The target is 2-iminobutanoate/2-iminopropanoate deaminase.

Target sequence: MTKIESIFTQNAPEPLGHYSHAVRADGLIHVSGQLPIKAGDQNIASSLPFEEQAHLVLRNLLSILDAAGAGSRDVVKVTAYIVGVGQWGIFNAAFAEAFGDVRPARSVVPVPELHHGFLIELDAVALDPHAPSGSKEKPERTE

Starting minibinder: SPAVSFYIREARDDPNFAGVLARFLDRWLGDGRRLTDEERARLRELAASNPPAAREILEVLERYEGQ

Here is the predicted structure of the unmutated complex.
């Protein structure tokens, strides 16, 4: 029987609806769509430049992963939704900065708009380091 | 390292990110990675300007200084 555990942290903005920051199940962490809101703020102006919004969603992702005991090295897949395909390069640069040498699977999907006028939202799936066989470090078992 | 710079910048802008930075550094240094002199200076400056964050960041730096 699969157990689903909800993850909440004060270091990411409160969910704006009926969802968790993330859930863990079956050795994976599923992070809900992150919006460019600072933790502890009730309302955010969506007028920030795209680059600042990208940094905020990446910061929120990293905070939620941290609360789950994970980090960027555990991320399997990121999906980002951006308003304006022309923002791809700016997103790519912010993403590369936040992830450094880590290169997860990634989709960047242009959308017509996001709620509240935000320019970016992203979610992620990560390996759960708590799981017995979920390893980001390569074992020395070759053959 | 761009990742170290990202974490430092975000922790400067949001003190609640200091713990995330500290745990990132612990894994970074624990993997045998190094910090440049500039990055170390920036981390000490951040710790000096934010006393609640100072303990977590400085403890990680000290943990790996003698290794």
């Amino acid at each position: 029987m699969t157990k689903i555990e909800s993850i909440f942290t004060q270091n990411a903005p409160e969910p704006l609806g009926h969802y968790s920051h993330a859930v863990r199940a079956d050795g994976l962490i599923h992070v809900s769509g992150q919006l460019p809101i600072k933790a502890g703020d009730q309302n955010i102006a969506s007028s920030l430049p795209f680059e600042e919004q990208a940094h905020l969603v990446l910061r929120n992702l990293l905070s939620i992963l941290d609360a789950a005991g994970a980090g960027s090295r555990d991320v399997v897949k990121v999906t980002a939704y951006i308003v304006g395909v022309g923002q791809w390069g700016i997103f790519n640069a912010a993403f590369a900065e936040a992830f450094g040498d880590v290169r997860p699977a990634r989709s960047v999907v242009p959308v017509p708009e996001l709620h509240h006028g935000f320019l970016i939202e992203l979610d992620a799936v990560a390996l759960d380091p708590h799981a017995p066989s979920g390893s980001k470090e390569k074992p020395e078992r070759t053959e | 390292s761009p990742a170290v710079s990202f974490y430092i910048r975000e922790a400067r802008d949001d003190p609640n990110f200091a713990g995330v930075l500290a745990r990132f550094l612990d894994r970074w240094l624990g993997d045998g990675r190094r910090l440049t002199d500039e990055e170390r200076a920036r981390l000490r400056e951040l710790a000096a300007s934010n006393p609640p964050a100072a303990r977590e960041i400085l403890e990680v730096l000290e943990r790996y200084e003698g290794q």

Every structure described here, and every effect of a sequence change, was computed rather than measured.

The first variant carried R23Y. In the binder's second helix, R23 lay against target D66 and formed a salt bridge with it. The variant scored far below the starting design, which remained the incumbent. Tyrosine only grazed target D66, G69 and A70, suggesting that a neutral ring could not replace a flexible, positive partner for the aspartate.

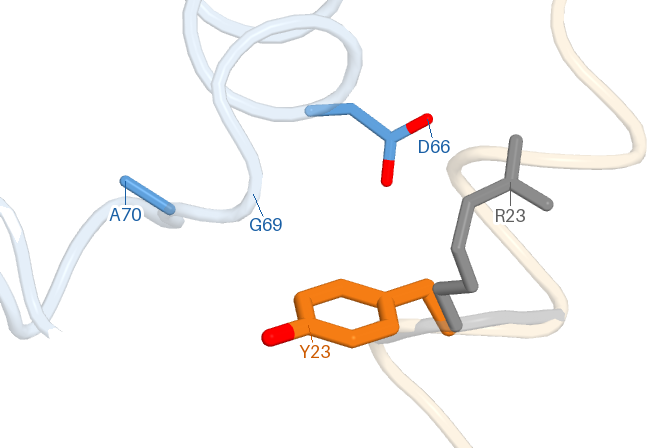
R23Y beside target D66, G69 and A70, with the old side chain in gray, the new one in orange and the target's residues in blue. Only one of the repeated predictions is pictured each time, with dashes for its possible hydrogen bonds; the text goes by what most predictions agree on, which may be fewer bonds.

F17Y added a hydroxyl to a ring in the same helix that rested on target R59 and L62. The calculation strongly disfavored it. Tyrosine touched target R59 and S63 but no longer L62, and although binder D13 gained salt bridges, binder R27 lost its own to target D74. The hydroxyl may have drawn the ring away from its hydrophobic partner.

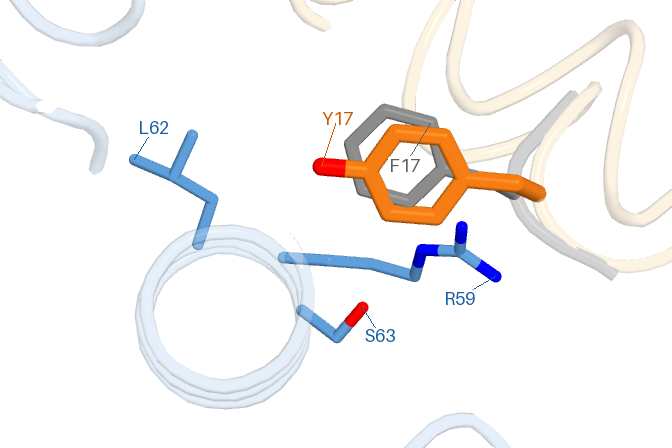
F17Y with target R59, L62 and S63.

F17D put a short, acidic side chain in place of that ring on target R59 and L62. It was predicted to impair binding severely, and no reliable arrangement of the complex emerged. Aspartate might in principle pair with the arginine, but both results at this position suggested that nonpolar cover for the leucine mattered more.

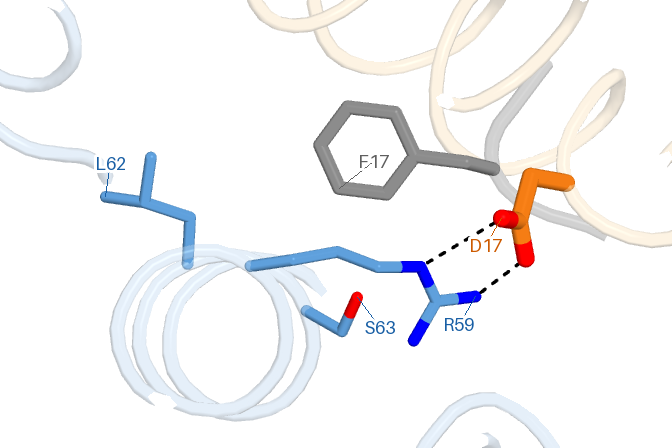
F17D with target R59, L62 and S63.

The next variant combined S5A, V20N, R23L and R33F. Binder S5 had no lasting contact, V20 sat against target S63 and D66, and R23 and R33 paired with target D66 and D101, respectively. This set underperformed badly in silico, and the model could not place the binder with confidence. Removing arginines that faced acidic residues was a plausible cause, though no single edit could be blamed.

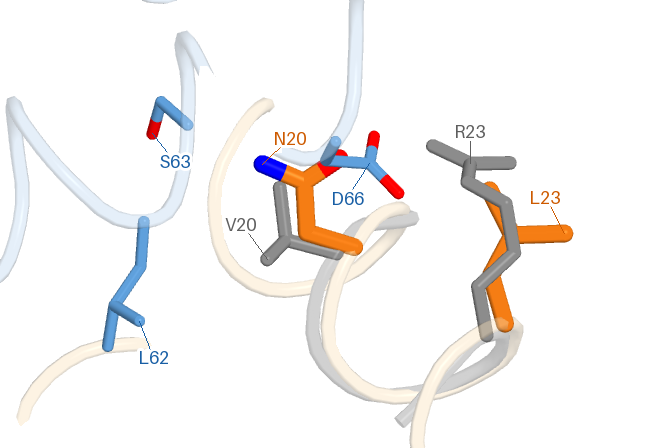
V20N and R23L laid onto the incumbent's pose, near target L62, S63 and D66.

A3E, F6M, E10N and V20I came together. In the binder's first helix, A3 shared a backbone hydrogen bond with target E97, F6 nestled among target H55, L62, E97 and A98, and E10 leaned on target R59. V20 met target S63 and D66. The combination was computed to be highly unfavorable.

N10 and I20 kept their predecessors' partners, but M6 lost target H55. E3 reached target S72, R73 and F99, forming a salt bridge with the arginine while coming close to the like charge of target D101. Binder D31 lost its own bridge to R73. The new contacts apparently did not repay those given up.

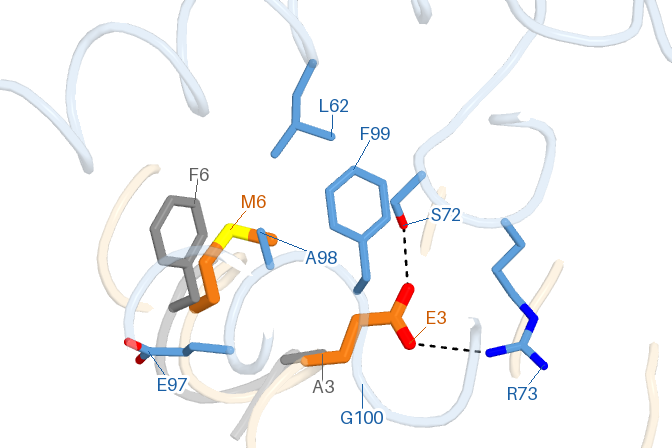
F6M and A3E with target L62, S72, R73, E97 and A98.

F6L alone replaced the ring among target H55, L62, E97 and A98 with a smaller, branched side chain. It scored far below the incumbent and yielded no dependable pose. Because leucine is also hydrophobic, the site seemed to need the size or flat shape of an aromatic ring as well.

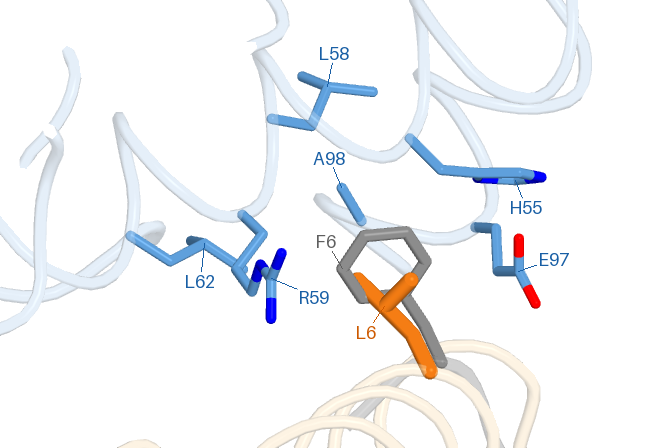
F6L with target H55, L58, R59, L62, E97 and A98.

P2S changed a residue at the start of the first helix, where proline rested against target E97. The calculation favored this edit, and the variant became the incumbent. Serine stayed against E97 and added a hydrogen bond to its backbone. Unlike proline, serine can donate hydrogen bonds, which may have helped seat this end of the helix.

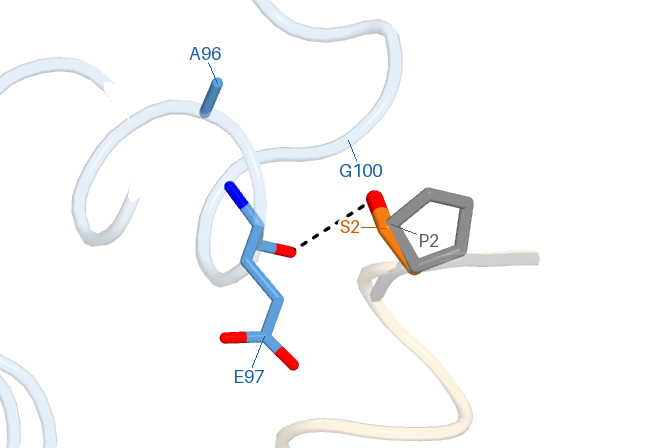
P2S with target A96, E97 and G100.

On the new S2 background, F6L was joined by F17A, D31I and R33A. The two binder rings shared target L62, D31 formed a salt bridge with target R73, and R33 now only brushed target D101. Predicted binding was greatly impaired, with no trustworthy placement of the binder. F6L alone had done similar damage earlier, so little could be learned about the other edits.

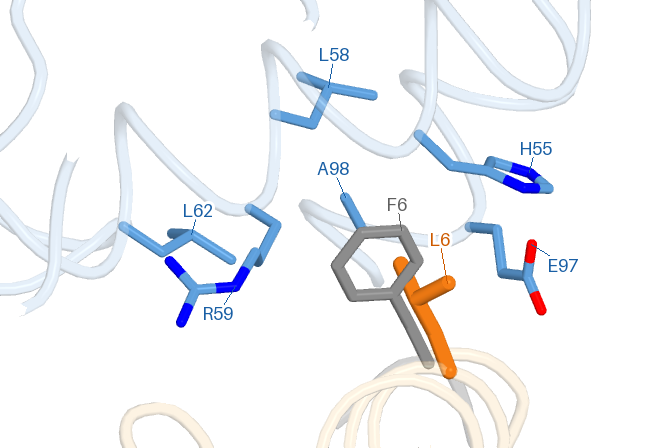
F6L laid onto the incumbent's pose, among target H55, L58, R59, L62, E97 and A98.

Y7H, D14E, R23Y and R27L followed. Binder Y7 lay on target L62, while D14, R23 and R27 formed salt bridges with target R59, D66 and D74, respectively. The variant fell far below the incumbent in silico.

The binder shifted. H7 hydrogen-bonded to the backbone of target A98, Y23 to that of target R73, and L27 lay against R73. E14 still touched target R59, but none of the edited positions kept its salt bridge. Binder F6 also left target L62, and the backbone of target E97 lost its hydrogen bonds to the binder. These pairings may together have held the helices in register.

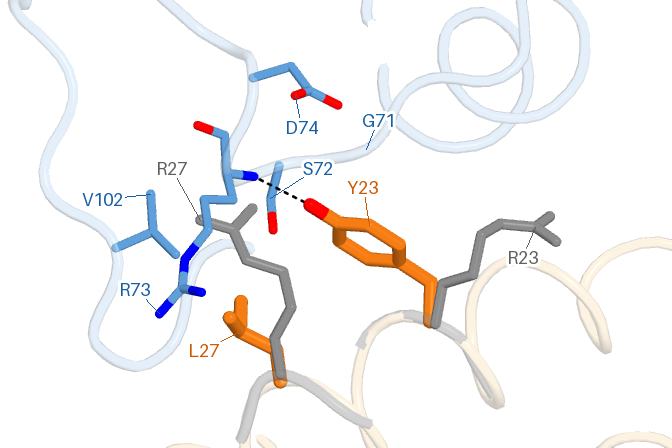
R27L and R23Y near target G71, S72, R73 and D74, with the old binder laid onto the new pose.

F6W enlarged the ring that sat among target H55, L62, E97 and A98. It scored about level with the incumbent and was not kept. Tryptophan hydrogen-bonded to H55, as its ring NH allows, and extended the packing to target L58 and R59. Binder E10 and D13 gained salt bridges to R59, while binder S2 lost its hydrogen bond to E97. The site had room for the larger ring, but gains and losses may have cancelled.

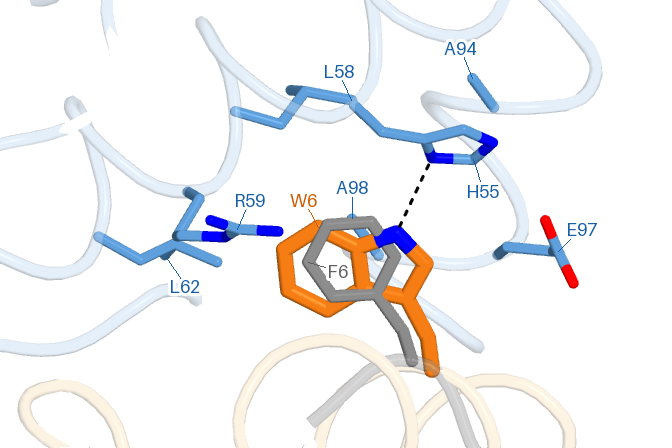
F6W with target H55, L58, R59, L62, E97 and A98.

Another variant carried E10L, D14E, N16S and F17P. Binder E10, D14 and F17 all met target R59, with F17 also covering target L62, whereas N16 just reached target N11. The calculation disfavored it heavily and settled on no convincing complex. Proline removed the ring and could have disturbed the second helix, though the other changes around R59 may have contributed.

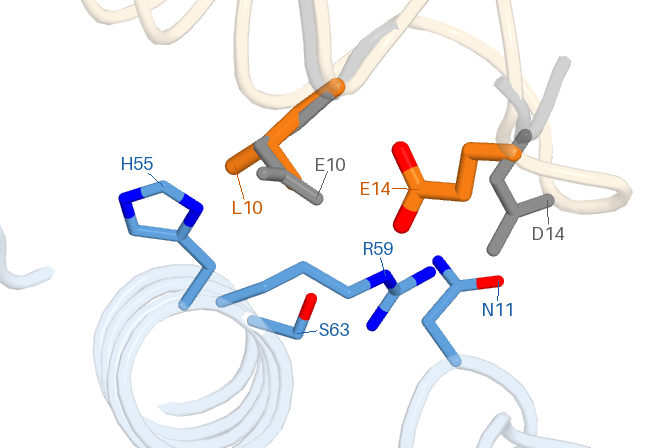
E10L and D14E laid onto the incumbent's pose, near target N11, H55, R59 and S63.

P52E altered a binder loop residue that had no regular contact with the target. The computed outcome was essentially unchanged, and the incumbent stayed. Glutamate found no partner either, as might be expected away from the interface.

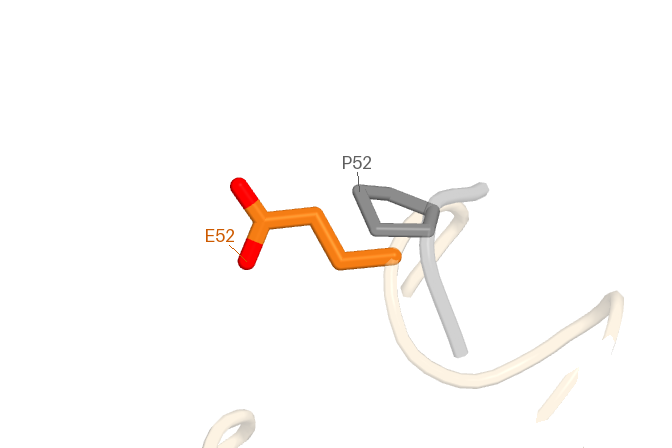
P52E, with no target residue close enough to be drawn.

S2P, N16A, R33G and Y64R were tested as a set. Binder S2 hydrogen-bonded to the backbone of target E97, N16 and R33 lightly touched target N11 and D101, and Y64 had no stable contact. The variant scored below the incumbent.

In a shifted pose, P2 only skimmed target E51, H55 and E97, A16 still grazed N11, and G33 and R64 held no contacts. Binder S1 and A3 formed new hydrogen bonds to E97, but F6 slipped off target L62 and E97. This agreed with the earlier preference for serine over proline, without isolating it.

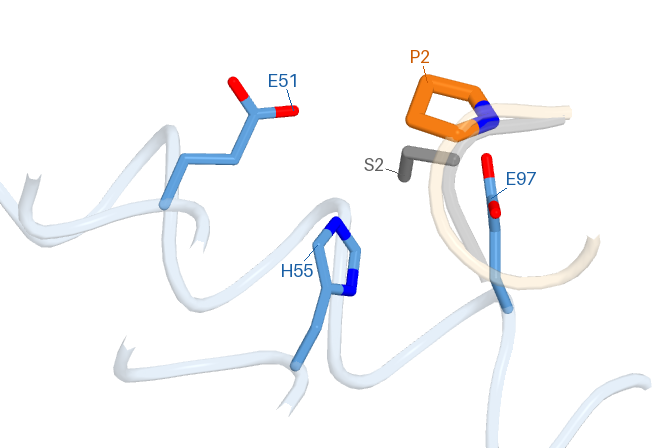
S2P near target E51, H55 and E97, with the old binder laid onto the new pose.

S2N, F6L, F17W and V20T changed residues spanning both contact helices: S2 at target E97, the two rings on target L62, and V20 at target D66. Together they were computed to be very unfavorable, leaving the binder's position uncertain. With F6L present, the result could not show whether position 17 would accept tryptophan.

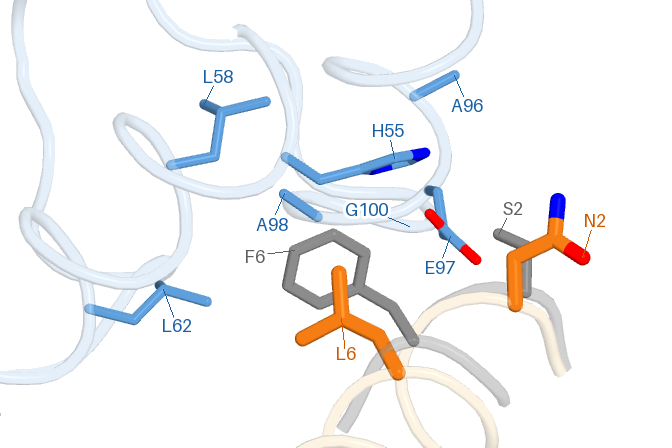
F6L and S2N with target H55, L58, L62, E97 and A98.

E59D shortened an acidic side chain in the binder's fourth helix that made no persistent target contact. The calculation showed no real preference, so the edit was dropped. Aspartate kept the charge and likewise stayed clear of the target.

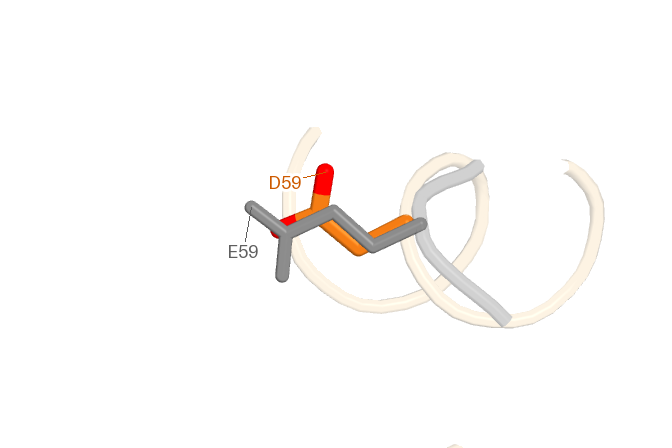
E59D, with no target residue near enough to be shown.

F6Q swapped the ring among target H55, L62, E97 and A98 for a polar amide. It underperformed the incumbent by a wide margin in silico. The binder moved, bringing Q6 against target E52 and H55, with a hydrogen bond to the backbone of E52. Binder S2 turned to target E51 and H55, and both S2 and A3 lost their bonds to the backbone of E97. Without an aromatic anchor, the helix seemed to drift toward polar partners.

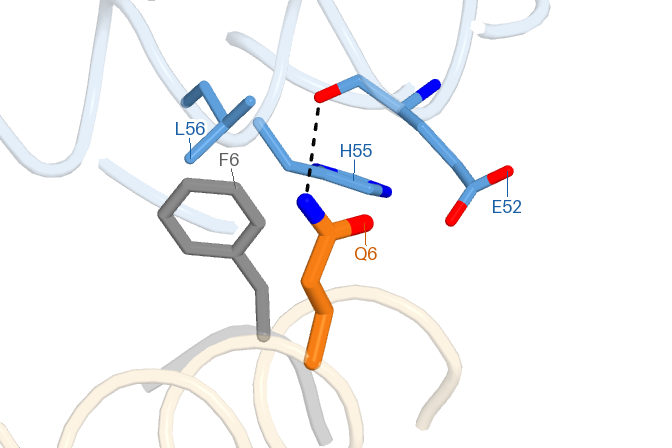
F6Q near target E52, H55 and L56, with the old binder laid onto the new pose.

S2G, F17D, D31I and R33Q were applied together. Binder S2 had engaged target E97, F17 target R59 and L62, D31 target R73, and R33, faintly, target D101. The set was predicted to impair binding sharply and produced no credible pose. F17D had behaved this way alone and could have been sufficient here.

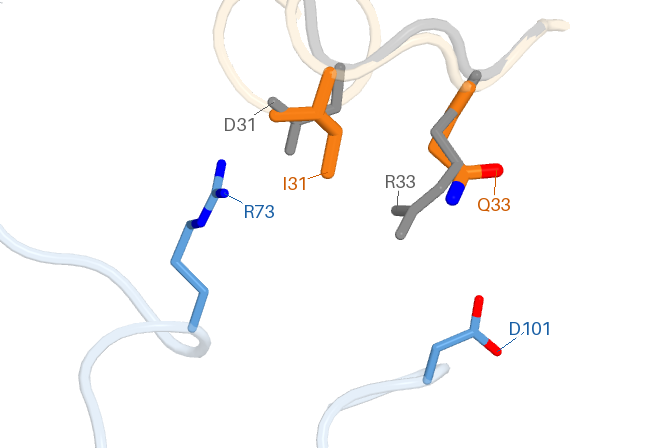
D31I and R33Q laid onto the incumbent's pose, near target R73 and D101.

The next combination was F6L, R9I, D14Y and R27A. Besides the ring on target L62 and its neighbors, it replaced the salt-bridge partners of target E97, R59 and D74, respectively. It scored below the incumbent.

In the displaced pose, L6 touched only target H55, I9 and A27 had no lasting partners, and Y14 reached target K38 and A39, hydrogen-bonding to the latter's backbone. The drop was milder than in the other variants with F6L. The new contacts of Y14 might have compensated in part, but this was not tested separately.

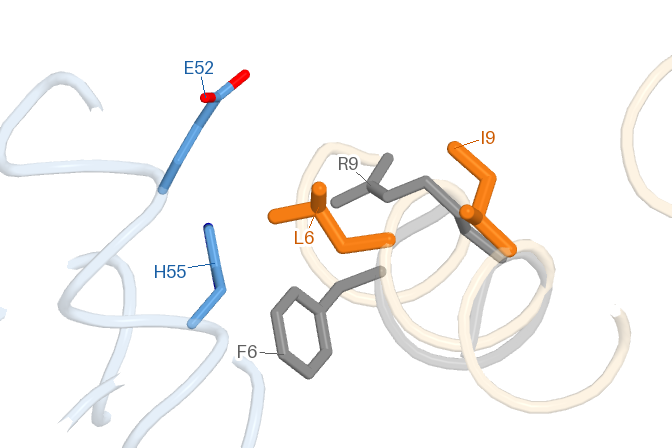
F6L and R9I near target E52 and H55, with the old binder laid onto the new pose.

F6W was then combined with N16P, A18G and G30A. Binder F6 lay among target H55, L62, E97 and A98, N16 grazed target N11, and A18 and G30 had no consistent contacts. This variant outperformed the incumbent in silico and replaced it.

W6 again hydrogen-bonded to target H55 and extended the packing to L58 and R59. Binder E10 and D13 again bridged to R59, and S2 lost its hydrogen bond. P16 still barely reached N11, while G18 and A30 stayed off the target. Since F6W alone had been neutral, the contacts did not explain the gain. Proline near a helix's start and alanine replacing a helical glycine can both stabilize a fold, but no edit could be credited individually.

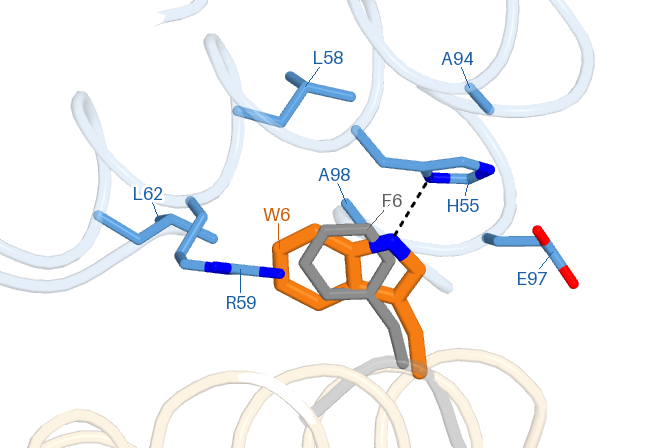
F6W with target H55, L58, R59, L62, A94, E97 and A98.

That variant was the best overall. Carrying P2S, F6W, N16P, A18G and G30A, it scored far above the starting design and had a confidently predicted interface.

Final sequence: SSAVSWYIREARDDPPFGGVLARFLDRWLADGRRLTDEERARLRELAASNPPAAREILEVLERYEGQ

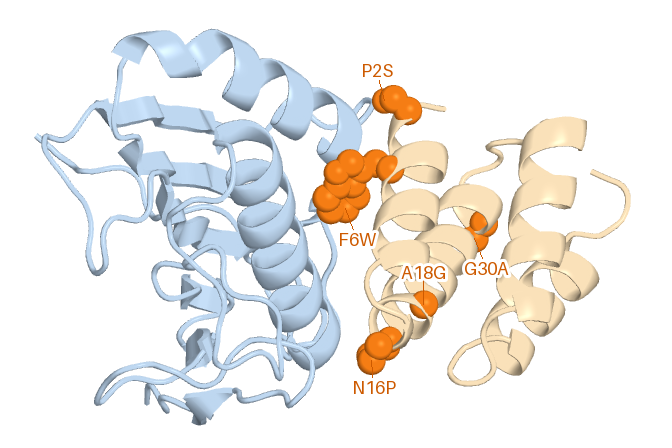
The final complex, with the target in pale blue, the binder in pale orange and the side chains that differ from the start as orange spheres.

For this target, the predictions favored two binder helices presenting aromatic rings around target L62. Position 6 needed phenylalanine or tryptophan to fill the site bounded by target H55, L62, E97 and A98. Position 17 did best with phenylalanine across target R59 and L62, with Y7 also covering the leucine. Serine was preferred to proline at position 2, beside the backbone bond from binder A3 to target E97, although its own hydrogen bond did not survive in the best design.

Around this core, the favored design matched charges. Binder E10, D13 and D14 faced target R59, and binder D31 faced target R73. Binder arginines 9, 23, 27 and 33 paired with target E97, D66, D74 and D101, respectively, though only R23 was tested alone. The calculations argued against leucine or glutamine at position 6, tyrosine or aspartate at 17, tyrosine at 23, and giving up several salt bridges at once.